Biochemist: What surface does this nanobody cover on the TRI1-like protein of Ctenocephalides felis? Both chains are numbered sequentially, without antibody numbering.

Target: MGSRRHTRREAKSRTNSSTTLSEVLINEAKKKRAPRNSGIHKRYRLSPELAKLIGSNEPETRYNVVKLIWIQIKERKLQDPEDPAYIDCDEEFESVTGMVRLKGFTIMKYLNSHFWNR

Starting nanobody: EVQLVESGGGLVQPGGSLTLSCAASGSTSGIASMAWYRQAPGKKRELVAGIHVGIVTSYMDSVKGRFTISRDNAKNSVYLQMNSLRAEDTAVYYCAALDVSEYGKEYWGQGTLVTVSS

This is the structural model for those sequences.
């Protein structure tokens, strides 16, 4: 026991003369109650370029970003009508994806670097 | 992991109809896109129809108006309704799924044969 403060503050933080066991358990319970931010529910801060493309600067899940991207692809009519497996990027899409033309089914590959862990 | 199992292939006469089914099992909550590809002998595999995030569909030109892709989220299944079938639709049809993981992992089924012949 000794330490009350472990620990901080301490998100799991603690006290002086030391952090009590009760406080640790309460902080662990609060951590367990935190909003889901793991797995498919994890929200990422987005690069400025991707945020501008999808029209949102809030943290977003990968799924919701992919959803917004496909809405943009459809609205901008970027699928090649002769081969709809491929997307012909306009200027804004090219600035995000780094590609003039890409296979739409694997679009996450070209977006991955725009998901920032904080 | 995700496993995909196709069914519904078979022999049908020109002008006929078939419904292909693809059931996904395993860790399916992260799947954003599902699609049907086909490969005829001596040809490269081609996207027939895709459904992305449950709202965006795409079709190759030669099947528009004849084929419909749909998804049943409760069953984690995707279907391809094929009407007005032609000899050129003869191929092995593959179900594919893409998850929203960091690089977009692709999953593929074993394929189901569709033969359109008199």
């Amino acid at each position: 026991m000794g330490s009350r403060r472990h620990t901080r503050r301490e998100a799991k933080s603690r006290t002086n003369s030391s952090t009590t066991l009760s406080e640790v358990l309460i902080n662990e319970a609060k951590k367990k109650r935190a909003p889901r931010n793991s797995g498919i529910h994890k929200r990422y801060r987005l690069s400025p370029e991707l945020a501008k493309l999808i029209g949102s600067n809030e943290p977003e899940t990968r799924y919701n970003v992919v959803k917004l991207i496909w809405i943009q692809i459809k609205e901008r009519k970027l699928q090649d009508p002769e081969d709809p497996a491929y997307i012909d990027c306009d200027e804004e899409f090219e600035s995000v994806t780094g590609m003039v033309r890409l296979k739409g089914f694997t679009i996450m590959k070209y977006l991955n670097s725009h998901f920032w862990n904080r | 992991e995700v496993q995909l199992v196709e069914s519904g292939g078979g022999l049908v006469q020109p002008g006929g109809s078939l419904t292909l089914s693809c059931a996904a099992s395993g860790s399916t909550s992260g799947i954003a896109s599902m699609a049907w590809y086909r490969q005829a002998p001596g040809k490269k595999r081609e996207l027939v129809a895709g459904i992305h995030v449950g709202i965006v569909t795409s079709y190759m030109d030669s099947v528009k108006g004849r084929f419909t892709i749909s998804r049943d989220n409760a069953k984690n299944s995707v279907y391809l309704q094929m009407n007005s079938l032609r000899a050129e639709d003869t191929a092995v049809y593959y179900c594919a799924a893409l998850d929203v993981s960091e690089y977009g992992k692709e999953y593929w089924g074993q394929g189901t044969l569709v033969t359109v012949s008199s």

Structural biologist: It covers a target helix bearing Tyr63, Val66, Lys67 and Trp70, plus neighboring loops containing Pro84 and Phe105. All structures and binding effects here are computed, not measured. Each mutant is compared with the template, the best design so far.

Biochemist: What happens with the binder mutations Ser33Asn and His52Tyr?

Structural biologist: Ser33 in CDR1 rests against target Phe105, and His52 in CDR2 against target Trp70. Predicted affinity rises, making this the template. Asn33 hydrogen-bonds to the Phe105 backbone, Tyr52 touches both aromatic rings, and hydrogen bonds appear elsewhere to target Tyr63 and Gln79. Either mutation could be responsible.

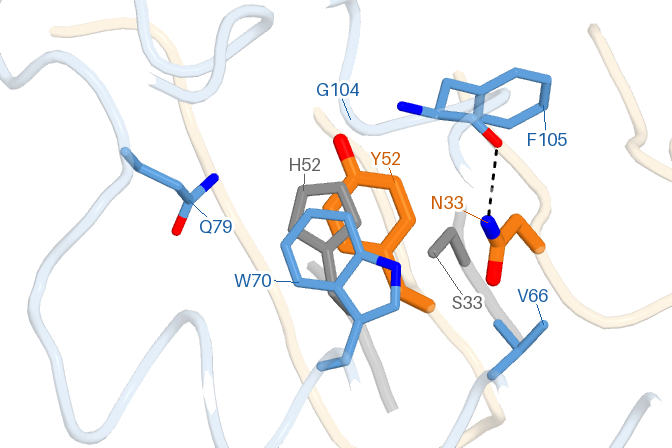
Ser33Asn and His52Tyr, with old side chains gray, new ones orange, and target residues including Trp70 and Phe105 blue. Here and below, any dashes link polar atoms that lie close in one sampled model; the text counts only contacts that most of the models share.

Biochemist: And Val100Leu in CDR3?

Structural biologist: Val100 contacts target Arg62, Tyr63 and Met108. The mutant ranks lower. Leucine trades Arg62 for target Val66, suggesting that the shorter valine fits this spot better.

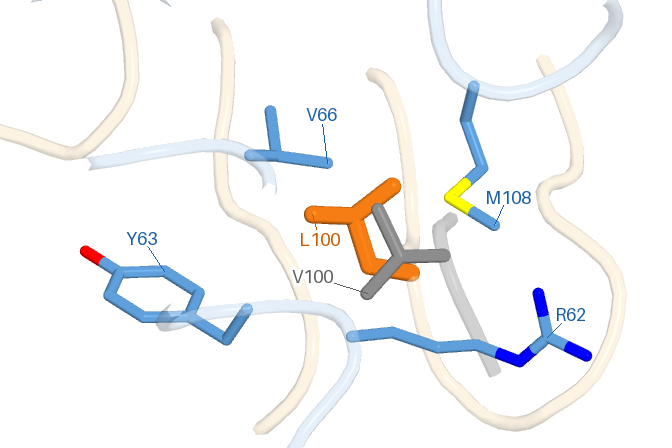
Val100Leu with target Arg62, Tyr63, Val66 and Met108.

Biochemist: What about Asn33Ile with Ala35Leu?

Structural biologist: Both CDR1 residues touch target Phe105. Predicted affinity falls sharply, and no reliable pose emerges. Isoleucine cannot make asparagine's side-chain hydrogen bond, and leucine may crowd the ring, but their effects aren't separated.

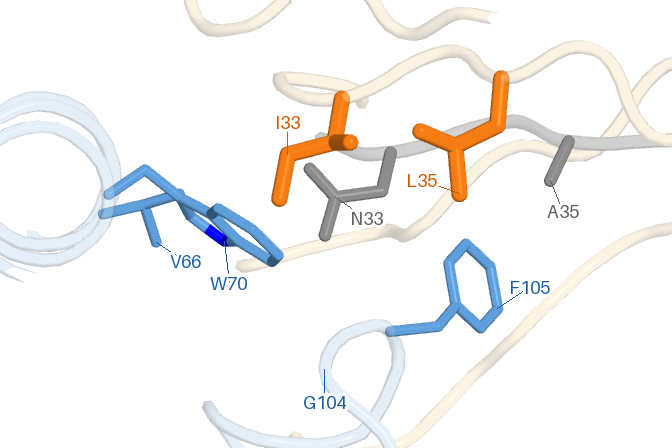
Asn33Ile and Ala35Leu near target Trp70 and Phe105.

Biochemist: How do Val53Phe and Val56Trp fare in CDR2?

Structural biologist: Val53 lies against target Tyr63, Val66 and Lys67, and Val56 against Trp70 and Lys74. This is a much poorer predicted binder. The rings reach more of the helix, but binder Tyr52 loses target Phe105, and binder Ser58 loses its hydrogen bond to Gln79. The bulk may displace neighboring contacts.

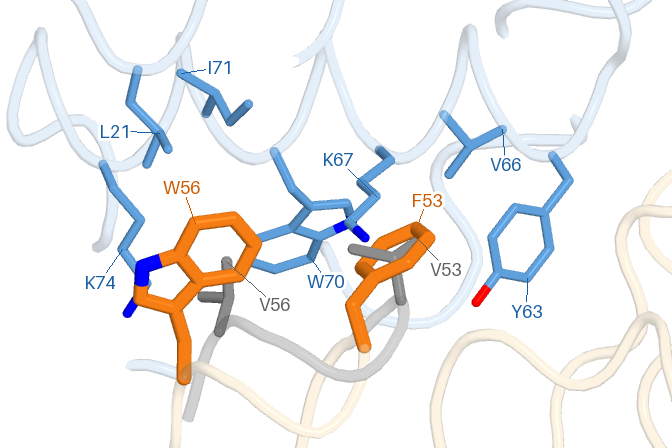
Val53Phe and Val56Trp with target Tyr63, Lys67, Trp70 and Lys74.

Biochemist: Suppose Asn33Ser is paired with Tyr103Asp?

Structural biologist: Asn33 bonds to the target backbone, while Tyr103 in CDR3 touches target Arg62 and bonds through its own backbone to Asn112. Predicted affinity is lower. Asp103 forms a salt bridge with Arg62, but Ser33 only grazes target Phe105. The new charge pair may not repay the lost hydrogen bonds.

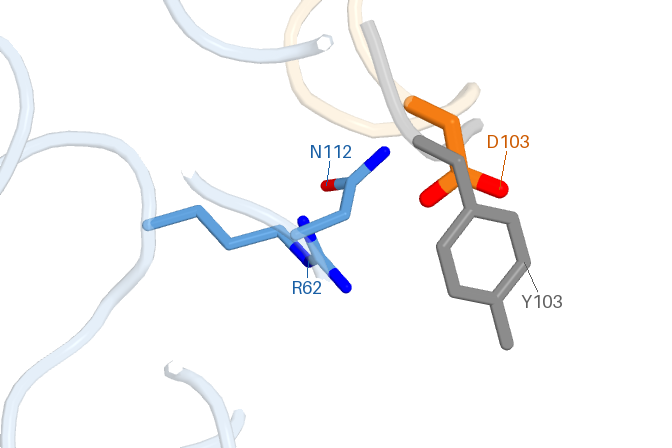
Tyr103Asp with target Arg62 and Asn112.

Biochemist: What do Ile55Tyr and Val100Ile do?

Structural biologist: Ile55 in CDR2 brushes target Lys67, and Val100 sits against Arg62, Tyr63 and Met108. The pair ranks far lower, with no dependable placement. Both side chains grow, so crowding is possible at either site.

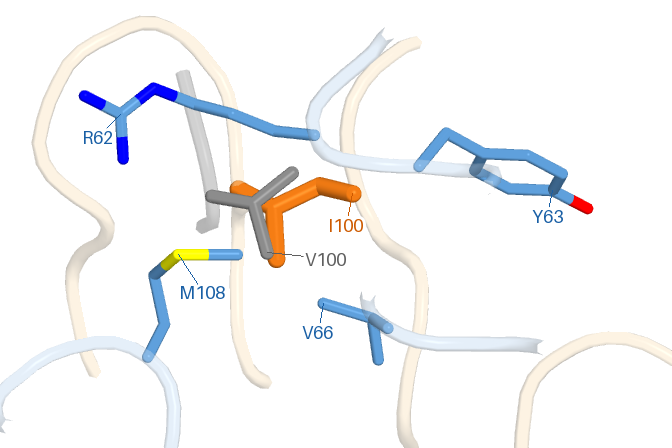
Val100Ile with target Arg62, Tyr63, Val66 and Met108.

Biochemist: And Ser29Phe with Val53Ile?

Structural biologist: Ser29 in CDR1 meets target Ile40, and Val53 meets the helix around Val66. These mutations are predicted to destabilize the complex greatly. The pose is too uncertain to explain why, though added bulk may again be involved.

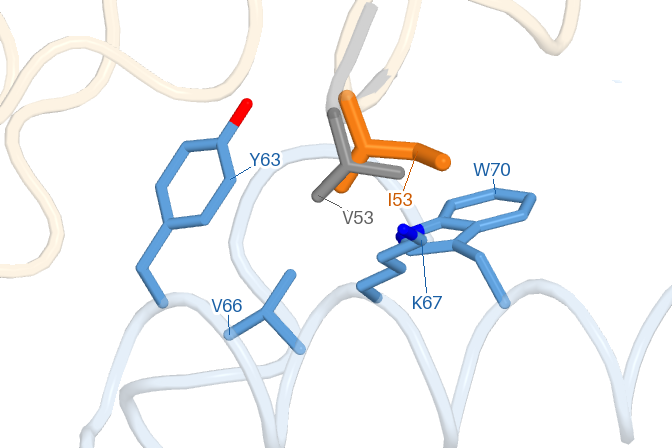
Val53Ile with target Tyr63, Val66, Lys67 and Trp70.

Biochemist: What about Thr57Gly in CDR2?

Structural biologist: The Thr57 backbone hydrogen-bonds to target Lys74. Predicted affinity falls steeply, and the binding geometry becomes uncertain. Glycine keeps the necessary backbone atoms, so its flexibility may be the problem.

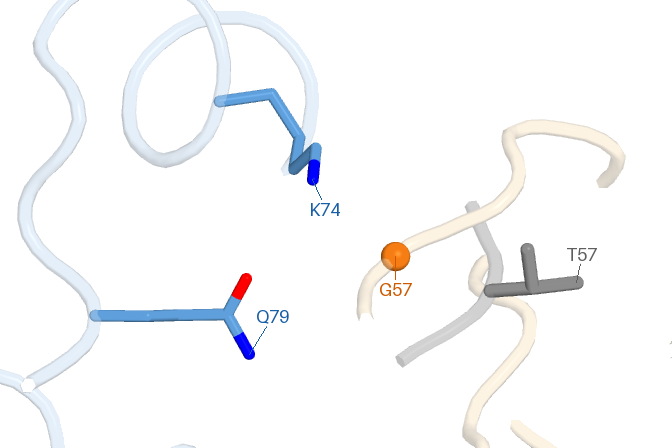
Thr57Gly with target Lys74 and Gln79.

Biochemist: How does Tyr52Ile compare?

Structural biologist: Tyr52 spans target Trp70 and Phe105. The mutant ranks much lower and cannot be placed reliably. A short, branched side chain probably cannot replace a flat ring against these aromatics.

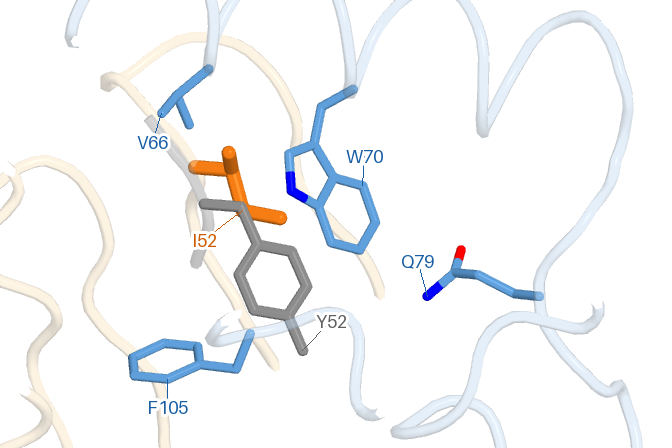
Tyr52Ile with target Val66, Trp70, Gln79 and Phe105.

Biochemist: And Gly104Trp in CDR3?

Structural biologist: Binder Gly104 just reaches target Met108. Predicted affinity falls, although tryptophan lies against target Met108, Lys109 and Asn112. Those contacts don't explain the loss; perhaps the loop needs glycine's backbone freedom.

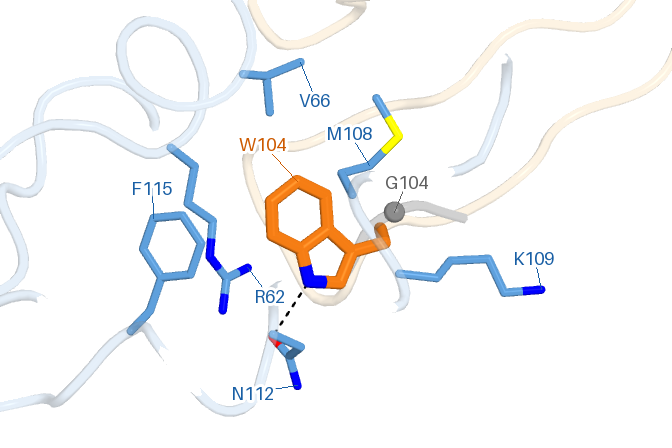
Gly104Trp near target Met108, Lys109 and Asn112.

Biochemist: What happens with Met34Tyr and Val53Ala?

Structural biologist: Met34 in CDR1 has marginal contact with target Phe105, while Val53 touches Tyr63, Val66 and Lys67. This mutant ranks higher and becomes the template. Tyr34 remains marginal, Ala53 keeps Val66 and Lys67, and binder Leu47 and Ile55 gain contacts with target Pro84 and Lys67, respectively. Alanine may let the binder settle, or tyrosine may support CDR1.

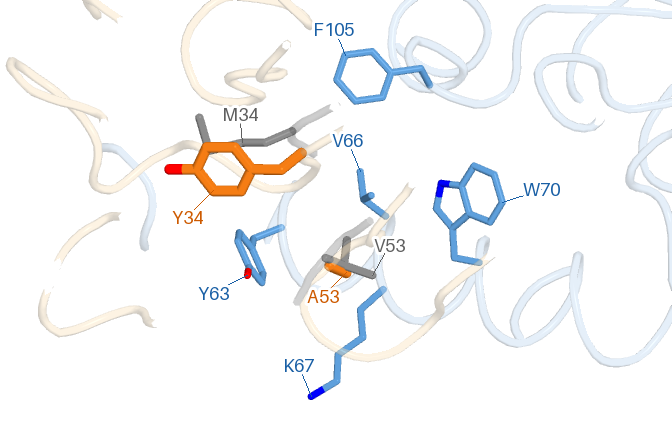
Val53Ala and Met34Tyr with target Tyr63, Val66, Lys67 and Phe105.

Biochemist: What does Tyr34Ile do from there?

Structural biologist: Tyr34 only skims target Phe105. Predicted affinity is far lower. Isoleucine skims it too, and binder Leu47 loses target Pro84. Such modest contact changes explain little, so position 34 may act through the nanobody's own structure.

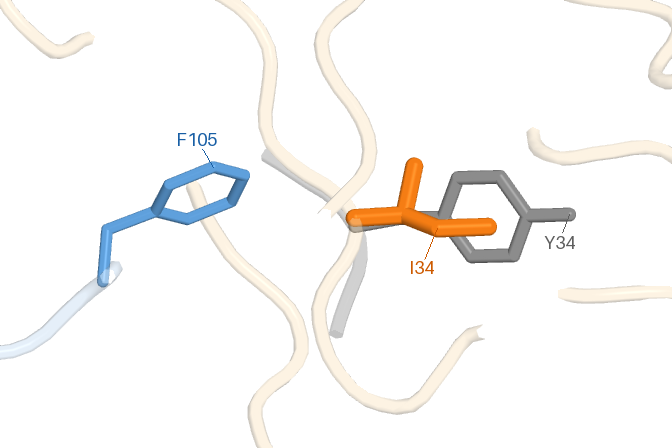
Tyr34Ile with target Phe105.

Biochemist: How about Ile31Val with Tyr59Met?

Structural biologist: Ile31 in CDR1 lightly touches target Tyr63, as Tyr59 in CDR2 does Pro84. The result is a far poorer predicted binder. Val31 has no consistent contact, Met59 stays peripheral, and binder Tyr52 shifts from target Phe105 toward the helix. One or both original residues may help position the loops.

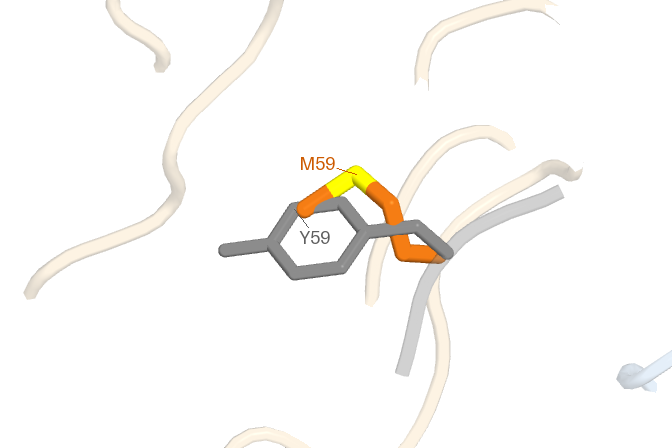
Tyr59Met, with no target residue close enough to draw.

Biochemist: And Leu98Ser in CDR3?

Structural biologist: Leu98 rests on target Phe105 and Thr106. The mutation is predicted to stabilize the complex and joins the template. Ser98 still touches Phe105 and adds a hydrogen bond to its backbone. Satisfying that polar group plausibly outweighs the lost hydrophobic surface.

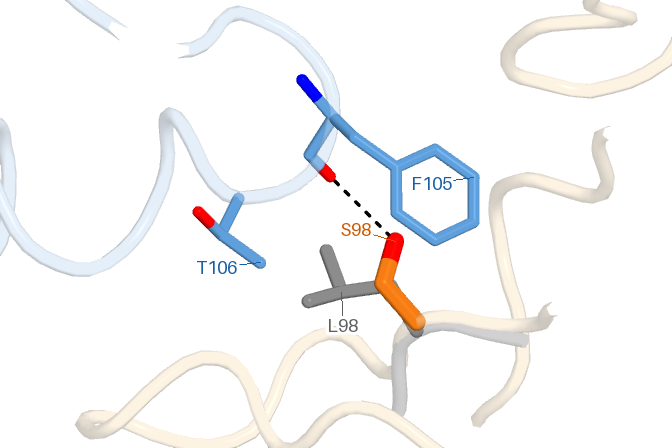
Leu98Ser with target Phe105 and Thr106.

Biochemist: What about Ser101Arg in the same loop?

Structural biologist: Ser101 grazes target Arg62 and Met108. Predicted affinity is essentially unchanged, so the template keeps serine. Arginine reaches target Ile40, but restraining a long side chain may cancel any benefit.

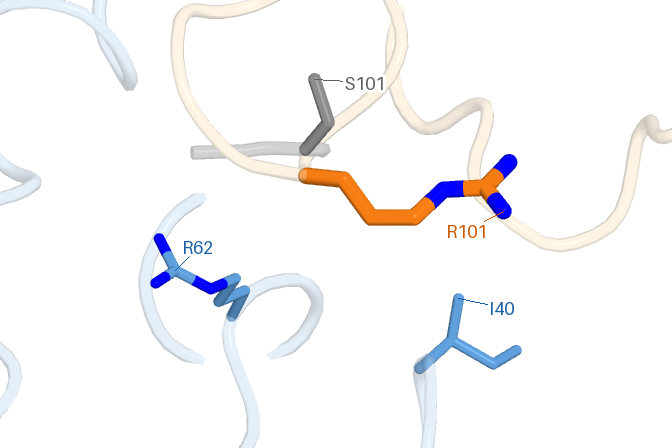
Ser101Arg with target Ile40 and Arg62.

Biochemist: How do Tyr52Ile and Ser98Ile fare together?

Structural biologist: In this template, Tyr52 contacts target Trp70 and Ser98 bonds to Phe105. Predicted affinity falls a long way. Both isoleucines touch Phe105, but the serine's hydrogen bond disappears, and binder Ile55, Val56 and Ala96 lose contacts. Tyr52Ile alone ranks far lower on an earlier template, so the share due to Ser98Ile is unclear.

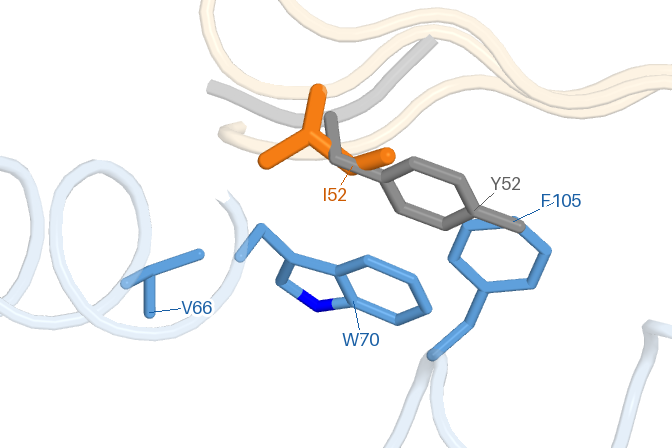
Tyr52Ile, with the old binder overlaid on the new pose, beside target Val66, Trp70 and Phe105.

Biochemist: Which design ranks highest overall?

Structural biologist: The one carrying Ser33Asn, Met34Tyr, His52Tyr, Val53Ala and Leu98Ser. Its predicted affinity is far higher than the starting nanobody's, and its interface is modelled with confidence.

Its sequence: EVQLVESGGGLVQPGGSLTLSCAASGSTSGIANYAWYRQAPGKKRELVAGIYAGIVTSYMDSVKGRFTISRDNAKNSVYLQMNSLRAEDTAVYYCAASDVSEYGKEYWGQGTLVTVSS

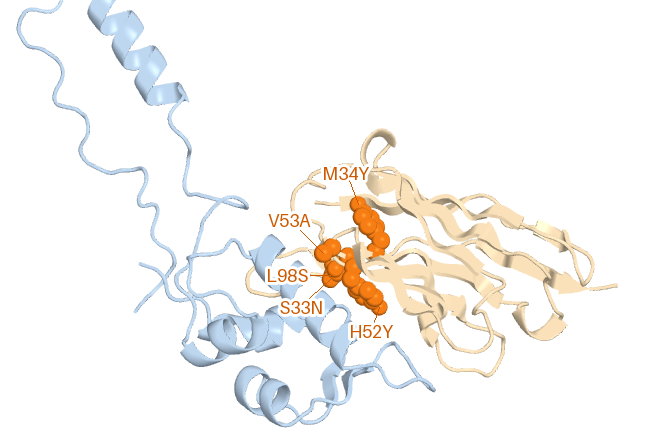
The whole final complex, with the target pale blue, the binder pale orange and side chains that differ from the start as orange spheres.

Biochemist: So what does this target want from a binder?

Structural biologist: The predictions favor small polar side chains, Asn33 and Ser98, that touch target Phe105 while hydrogen-bonding to its backbone. Along the target helix, they favor aromatic Tyr52 against Trp70 and compact hydrophobic residues at binder positions 53, 56 and 100. They also favor keeping binder Tyr34, Thr57 and Gly104, possibly for loop shape. They disfavor isoleucine at 34 or 52 and, generally, extra bulk facing the helix, even when it adds contacts.